# Nanobody recognition of a bacterial cytoplasmic protein

The target is a cytoplasmic protein from bacteria: MKSTYLPYSGREGEIKNKVLFERCVTGTLCRWHEYGNKDYHAKYVGEIENGKPYGQGKLTFPNGNKYEGEWKDGKYDGQGTITFSNGDKLVGEYKDGKPWNVKGYDKNENITNKVVNGKKIKN

The starting nanobody, numbered sequentially along its chain, is: DVQLVESGGGLVQPGGSLRLSCAASESFFMLYDMAWYRQGPGEQRELVAVISATGSTTYADSVKGRFTISRDNAKNMVYLLMSNLRPEDTAVYYCNRLDFYPWGQGTQVTVSS

Predicted complex (target, then binder):
Amino acid sequence: MKSTYLPYSGREGEIKNKVLFERCVTGTLCRWHEYGNKDYHAKYVGEIENGKPYGQGKLTFPNGNKYEGEWKDGKYDGQGTITFSNGDKLVGEYKDGKPWNVKGYDKNENITNKVVNGKKIKN
Amino acid sequence: DVQLVESGGGLVQPGGSLRLSCAASESFFMLYDMAWYRQGPGEQRELVAVISATGSTTYADSVKGRFTISRDNAKNMVYLLMSNLRPEDTAVYYCNRLDFYPWGQGTQVTVSS
């Protein structure tokens, strides 16, 4: 069993949250770093495994968009919600970093679109 | 390690049209705002068009009404449909996340009579 030091934020035995930034450098792939600047880098707060988001967590982008929910191996995977800076939301199941079974809502909670088994459904 | 590939440029007559394509391999593509930039001979790179993650668009004044930016989040693609092209549109065109570095190779658009 591996443990990663995360800020302790709950009762004894709870998984500690950690902060990571997705950073990209010239000549290398994007990767997760412990250091960053939220004005330029996507900021993750949540559970990690092997230096990557895994479990519950929230990724907030400089443009104000965010994902909150389940993560697997650095990608959103499971139940979650994307909230866009304009107030639109995409709520439901994600798989391998993509919407899988989700409903889209505008800021007034009207359903705007659906994705069913990975395919966008027009009304 | 270049994560963006621009294509669709070429030589075209004034008044003509081209459709540029940008293939992205970004992990979080659907959450990023995407943009087209261009750099003409001896000029600084300038912002041409922006499309938000949700599809809202903005354009430089010099291309409004002639260029249309669009995106396909399922395919990680961004497009620029350029219509009524003018010689001053001659440039290397680049696709990227808004205000992101590094840049791809770009695609050359040449408008000549």

All structures and outcomes here are computed predictions, and none has been checked by experiment.

## CDR1 and CDR2 against the target's strands

The first design makes the edit D33N in CDR1 and ranks far worse than the starting nanobody, which remains the parent sequence. Binder D33 lies against target N63 and forms a hydrogen bond with it. With asparagine, no reliable binding pose emerges. The two side chains are nearly the same size, so the charge or the hydrogen-bond acceptors of the carboxylate probably matter.

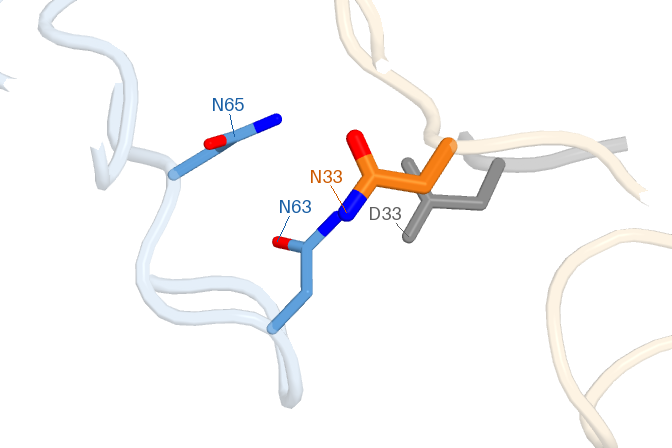
D33N beside target N63 and N65, with the old side chain in gray, the new one in orange and target residues in blue. Each close-up shows one of several predicted models, with close polar atoms joined by dashes; only those that persist from model to model count as bonds in the text.

F28M/Y32A, also in CDR1, gives a much poorer predicted binder. In the parent sequence, F28 nestles among target E22, W32, L59, F61, W71 and Y76, while binder Y32 hydrogen-bonds to target E22 and leans on F61. Removing both rings leaves the complex uncertain, and the damage cannot be assigned to either edit alone.

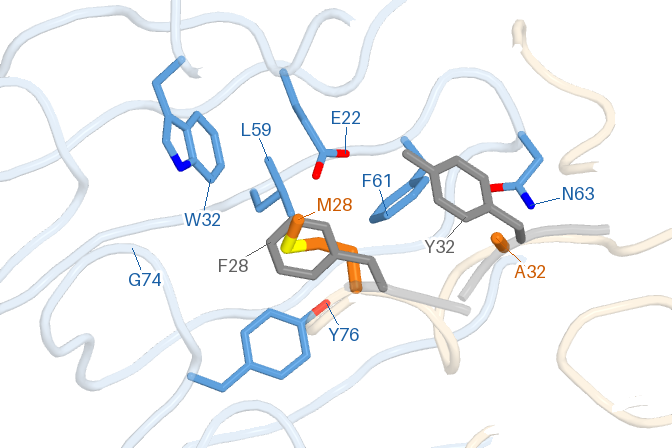
F28M/Y32A among target E22, W32, L59, F61, N63, G74 and Y76.

With A53S in CDR2, predicted affinity is lower. Serine keeps alanine's contact with target F84 and adds a hydrogen bond to target N65, while binder P102 gains contact with target V25 and T26. These gains do not explain the decline, although a hydroxyl may lose more on leaving water than its new bond repays.

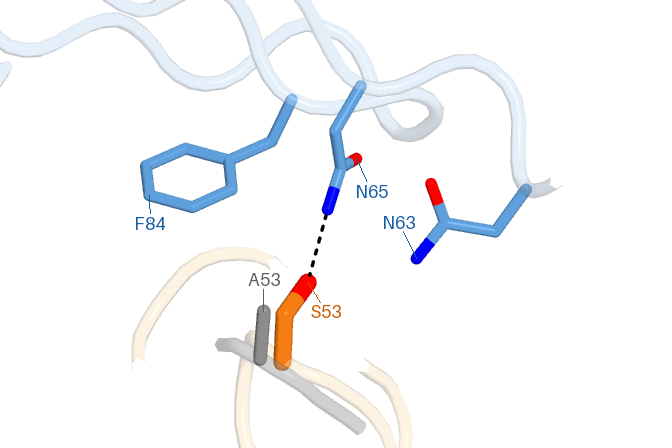
A53S near target N63, N65 and F84.

The single edit F28R ranks far worse than the parent sequence. It offers a flexible, charged side chain to the largely aromatic pocket around target W32, F61, W71 and Y76, and the nanobody can no longer be placed with confidence. The pocket likely needs the flat, nonpolar surface of phenylalanine.

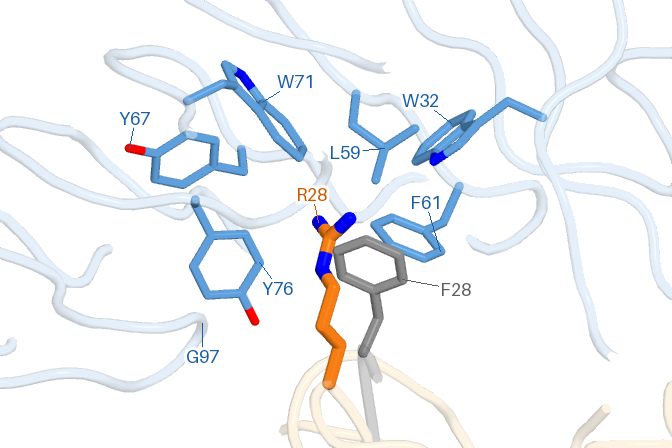
F28R laid onto the parent's pose, with target W32, L59, F61, Y67, W71, Y76 and G97.

Combining S27A/L31R/Y101F lowers predicted affinity sharply. Binder S27 in CDR1 and Y101 in CDR3 have no consistent target partners to lose. Binder L31, however, fits against target F61, N65, Y76 and I82, and its backbone hydrogen-bonds to N63 and N65. A charge in this mostly nonpolar site is a plausible reason why no dependable pose is found, though the edits are not separated.

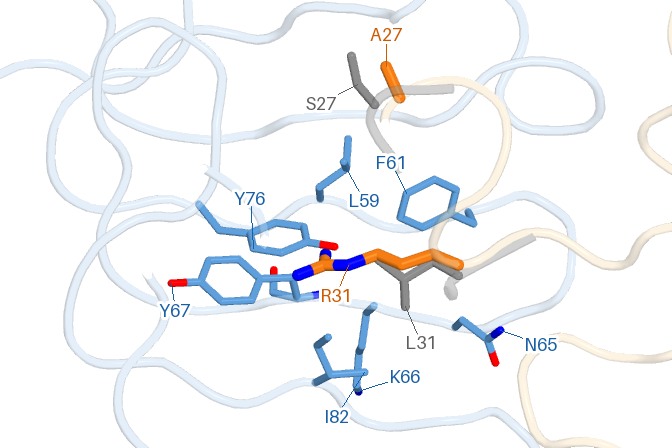
S27A/L31R laid onto the parent's pose, with target L59, F61, N65, K66, Y67, Y76 and I82.

The L31F/Y32V design is a far poorer predicted binder, and its placement is unresolved. Phenylalanine may be too bulky for the site that binder L31 fills, and valine cannot reproduce the hydrogen bond from binder Y32 to target E22. Either change, or both, could be responsible.

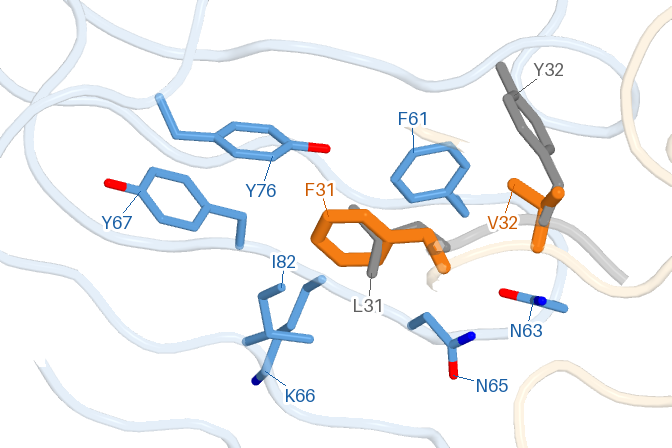
L31F/Y32V beside target F61, N63, N65, K66, Y67, Y76 and I82.

## Around target E22 and the aromatic pocket

Y32R/R97L/F100Y ranks about the same as the parent sequence and is not carried forward. Binder R32 keeps the contact with target F61 and trades the hydrogen bond to E22 for a salt bridge. In CDR3, L97 gives up arginine's faint contacts with target E22, C24 and C30, and the ring at 100 goes from grazing target C24 to grazing Y40. Binder P102 meets target T26, but binder E26 comes close to the like-charged target E22. Gains and losses may cancel.

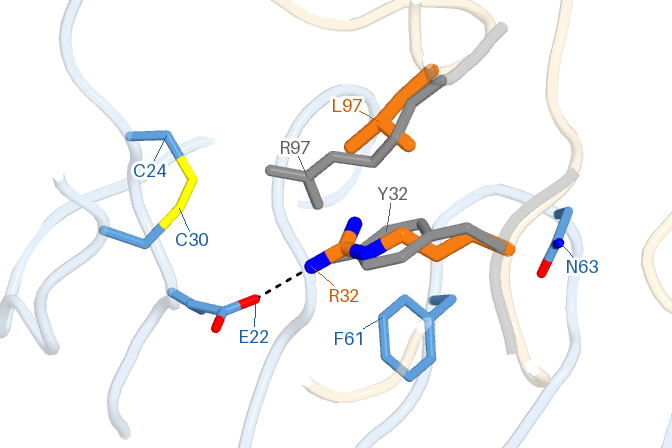
Y32R/R97L with target E22, C24, C30, F61 and N63.

R97M by itself makes predicted affinity much lower. Binder R97 only skims target E22, C24 and C30, yet methionine leaves no trustworthy pose. Such light contacts do not explain so large a drop. The previous design also lost this arginine, so its accompanying edits may have compensated, or leucine may simply fit better.

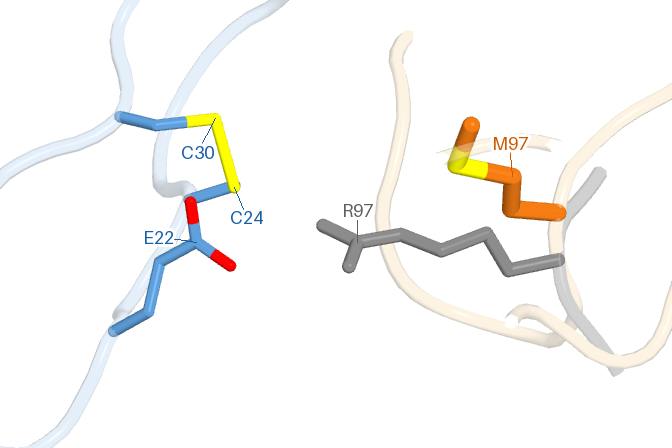
R97M near target E22, C24 and C30.

Back in CDR1, F28Y ranks far worse. Tyrosine adds only a hydroxyl to the ring that fills the aromatic pocket, but the binding mode becomes uncertain. Together with the arginine result, this suggests a snug, nonpolar site with little tolerance for extra length or polarity.

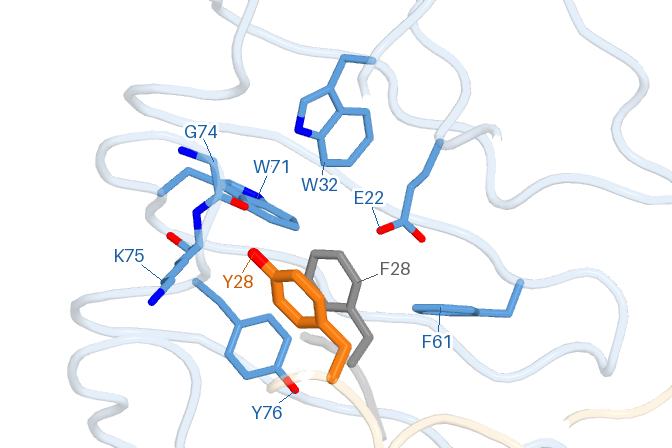
F28Y laid onto the parent's pose, with target E22, W32, F61, W71, G74, K75 and Y76.

## CDR3 and the margins of the interface

L98K, in CDR3, yields a better predicted binder and becomes the parent sequence. Neither leucine nor lysine makes a lasting target contact here. Elsewhere, binder T54 settles against target N86 and binder P102 against target T26. The benefit appears indirect, perhaps through the shape of the loop.

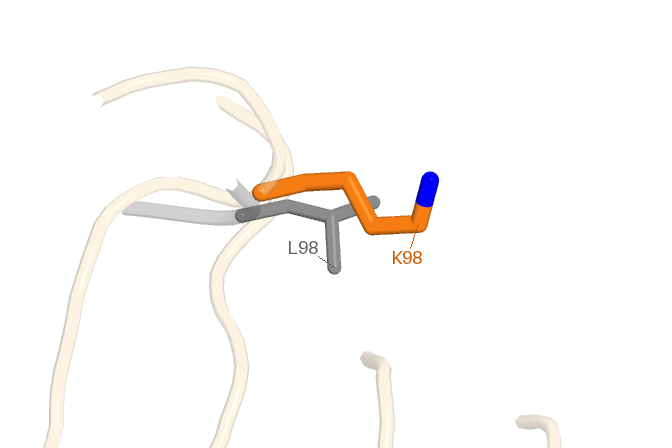
L98K, with no target residue close enough to be drawn.

Adding S27Q/F100N raises predicted affinity, and both edits enter the parent sequence. Binder S27 only brushes target G97, whereas the longer glutamine also reaches lightly to target E22, W32, G74 and K75. Binder F100, which by now rests on target C24, gives way to an asparagine that grazes target Y40. These modest contacts do not reveal which edit helps.

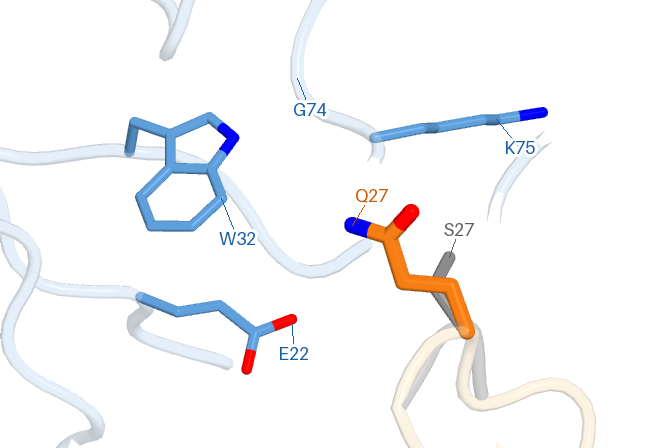
S27Q near target E22, W32, G74 and K75.

The A53S/N100Y design ranks worse and is set aside. Binder S53 again bonds to target N65 while staying against F84. Binder Y100 trades asparagine's slight contact with target Y40 for a seat on C24 and a hydrogen bond to its backbone. Meanwhile, binder D99 loses target P62 and binder Y101 loses target C24. Since A53S was unfavorable alone, it is a plausible cause here too.

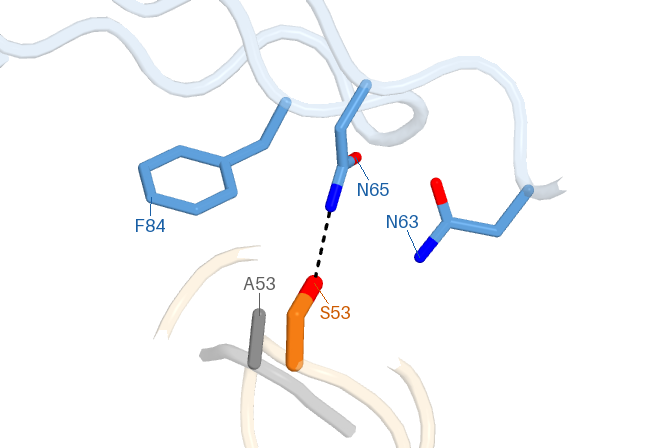
A53S beside target N63, N65 and F84.

## The target's strand and loop from E22 to C30

With E26Y/Y32I/N100Y, predicted affinity is higher, and this design becomes the parent sequence. Binder E26 held a negative charge near target E22. Tyrosine instead hydrogen-bonds to that glutamate and lies against it and target T28 and C30. Binder I32 keeps the contact with target F61 but cannot bond to E22, and Y100 spreads across target C24, T26 and G27.

Nearby contacts shift as well. Binder L4 meets target T28, and binder R97 rests on target G27 and bonds to its backbone, while binder D99 leaves target P62 and binder Y101 and P102 leave target C24. Relief of charge repulsion and fuller coverage of the loop may both contribute.

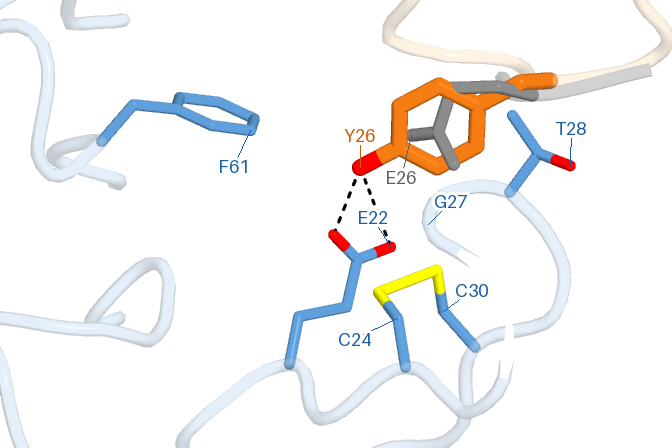
E26Y with target E22, C24, G27, T28, C30 and F61.

Y26F produces a poorer predicted binder, so tyrosine stays. Without the hydroxyl, the ring keeps its contact with target T28 but loses the hydrogen bond to E22 and its fit against E22 and C30. A new salt bridge from binder R97 to target E22 does not make up the difference. The hydroxyl probably both bonds and holds the ring in place.

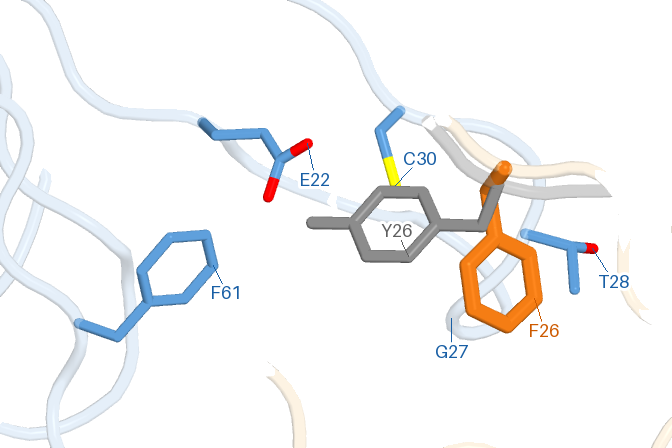
Y26F with target E22, G27, T28, C30 and F61.

The pair I32G/Y100E ranks far worse than the parent sequence. Glycine has no side chain to lay on target F61 and only skims it and N63. Glutamate abandons target C24, T26 and G27 for a glancing contact with Y40. Binder L4 and Y26 also lose target T28, and binder R97 loses its bond to target G27. New contacts of binder D33 and P102, with target N63 and C24 respectively, seem too little to offset the surface lost at the two sites.

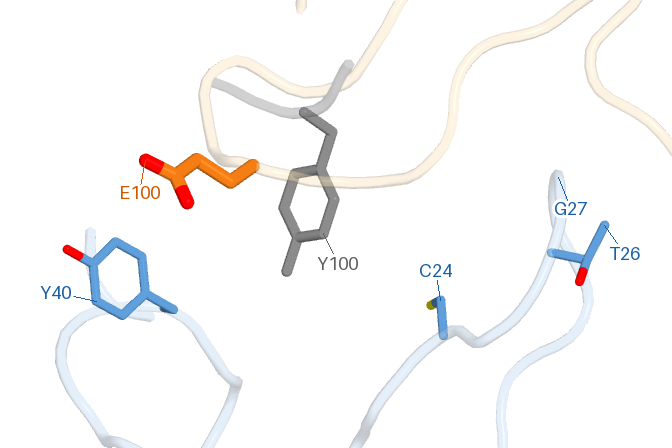
Y100E near target C24, T26, G27 and Y40.

## The loop at target G74

Q27S leaves predicted affinity essentially unchanged, and the parent sequence is retained. Binder Q27 now hydrogen-bonds to the backbone of target G74, whereas serine makes only fleeting contact with target K75, Y76 and G97. That bond apparently adds little, perhaps because water is an equally good partner.

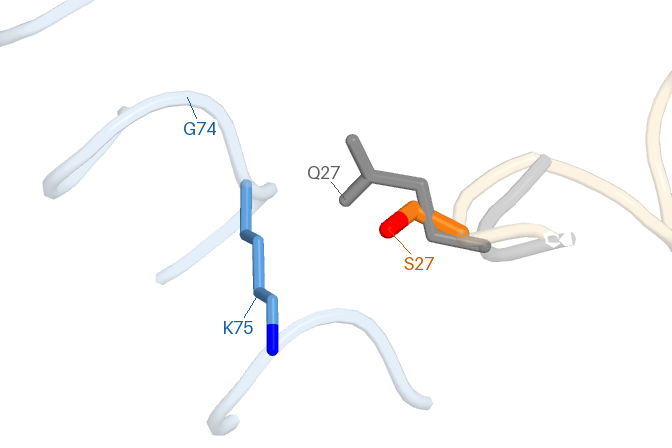
Q27S beside target G74 and K75.

## The interface as a whole

The best design overall carries E26Y/S27Q/Y32I/L98K/F100Y. It ranks far better than the starting nanobody, and its interface is modelled with confidence.

Its sequence is: DVQLVESGGGLVQPGGSLRLSCAASYQFFMLIDMAWYRQGPGEQRELVAVISATGSTTYADSVKGRFTISRDNAKNMVYLLMSNLRPEDTAVYYCNRKDYYPWGQGTQVTVSS

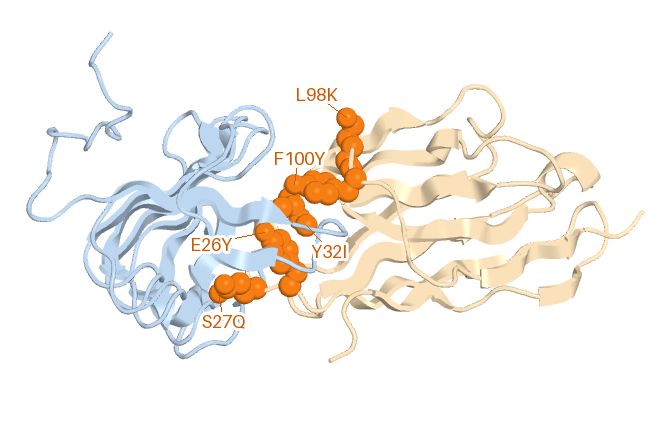
The whole final complex, with the target in pale blue, the binder in pale orange and side chains that differ from the start as orange spheres.

The predictions favor a binder whose CDR1 presents closely fitting nonpolar side chains to the target's strands: F28 in the aromatic pocket, L31 against target F61, Y76 and I82, and M30, which is never varied, against target I82 and P99. They also favor aspartate at binder position 33, facing target N63, and alanine over serine at 53, against target F84. Binder position 32 seems to need enough side chain to reach target F61, which tyrosine, arginine and isoleucine each supply in their own settings.

Beside this core, the predictions prefer tyrosine at binder position 26 to donate a hydrogen bond to target E22, accompanied by tyrosine at 100 over target C24, T26 and G27. Lysine at binder position 98 helps without steady contact, while 27 accepts glutamine or serine.

The binder edits to avoid are added polarity or length at 28, an amide at 33 and methionine alone at 97. Evidence from combined edits also cautions against arginine or phenylalanine at 31, very small residues at 32, and acidic side chains at 26 or 100.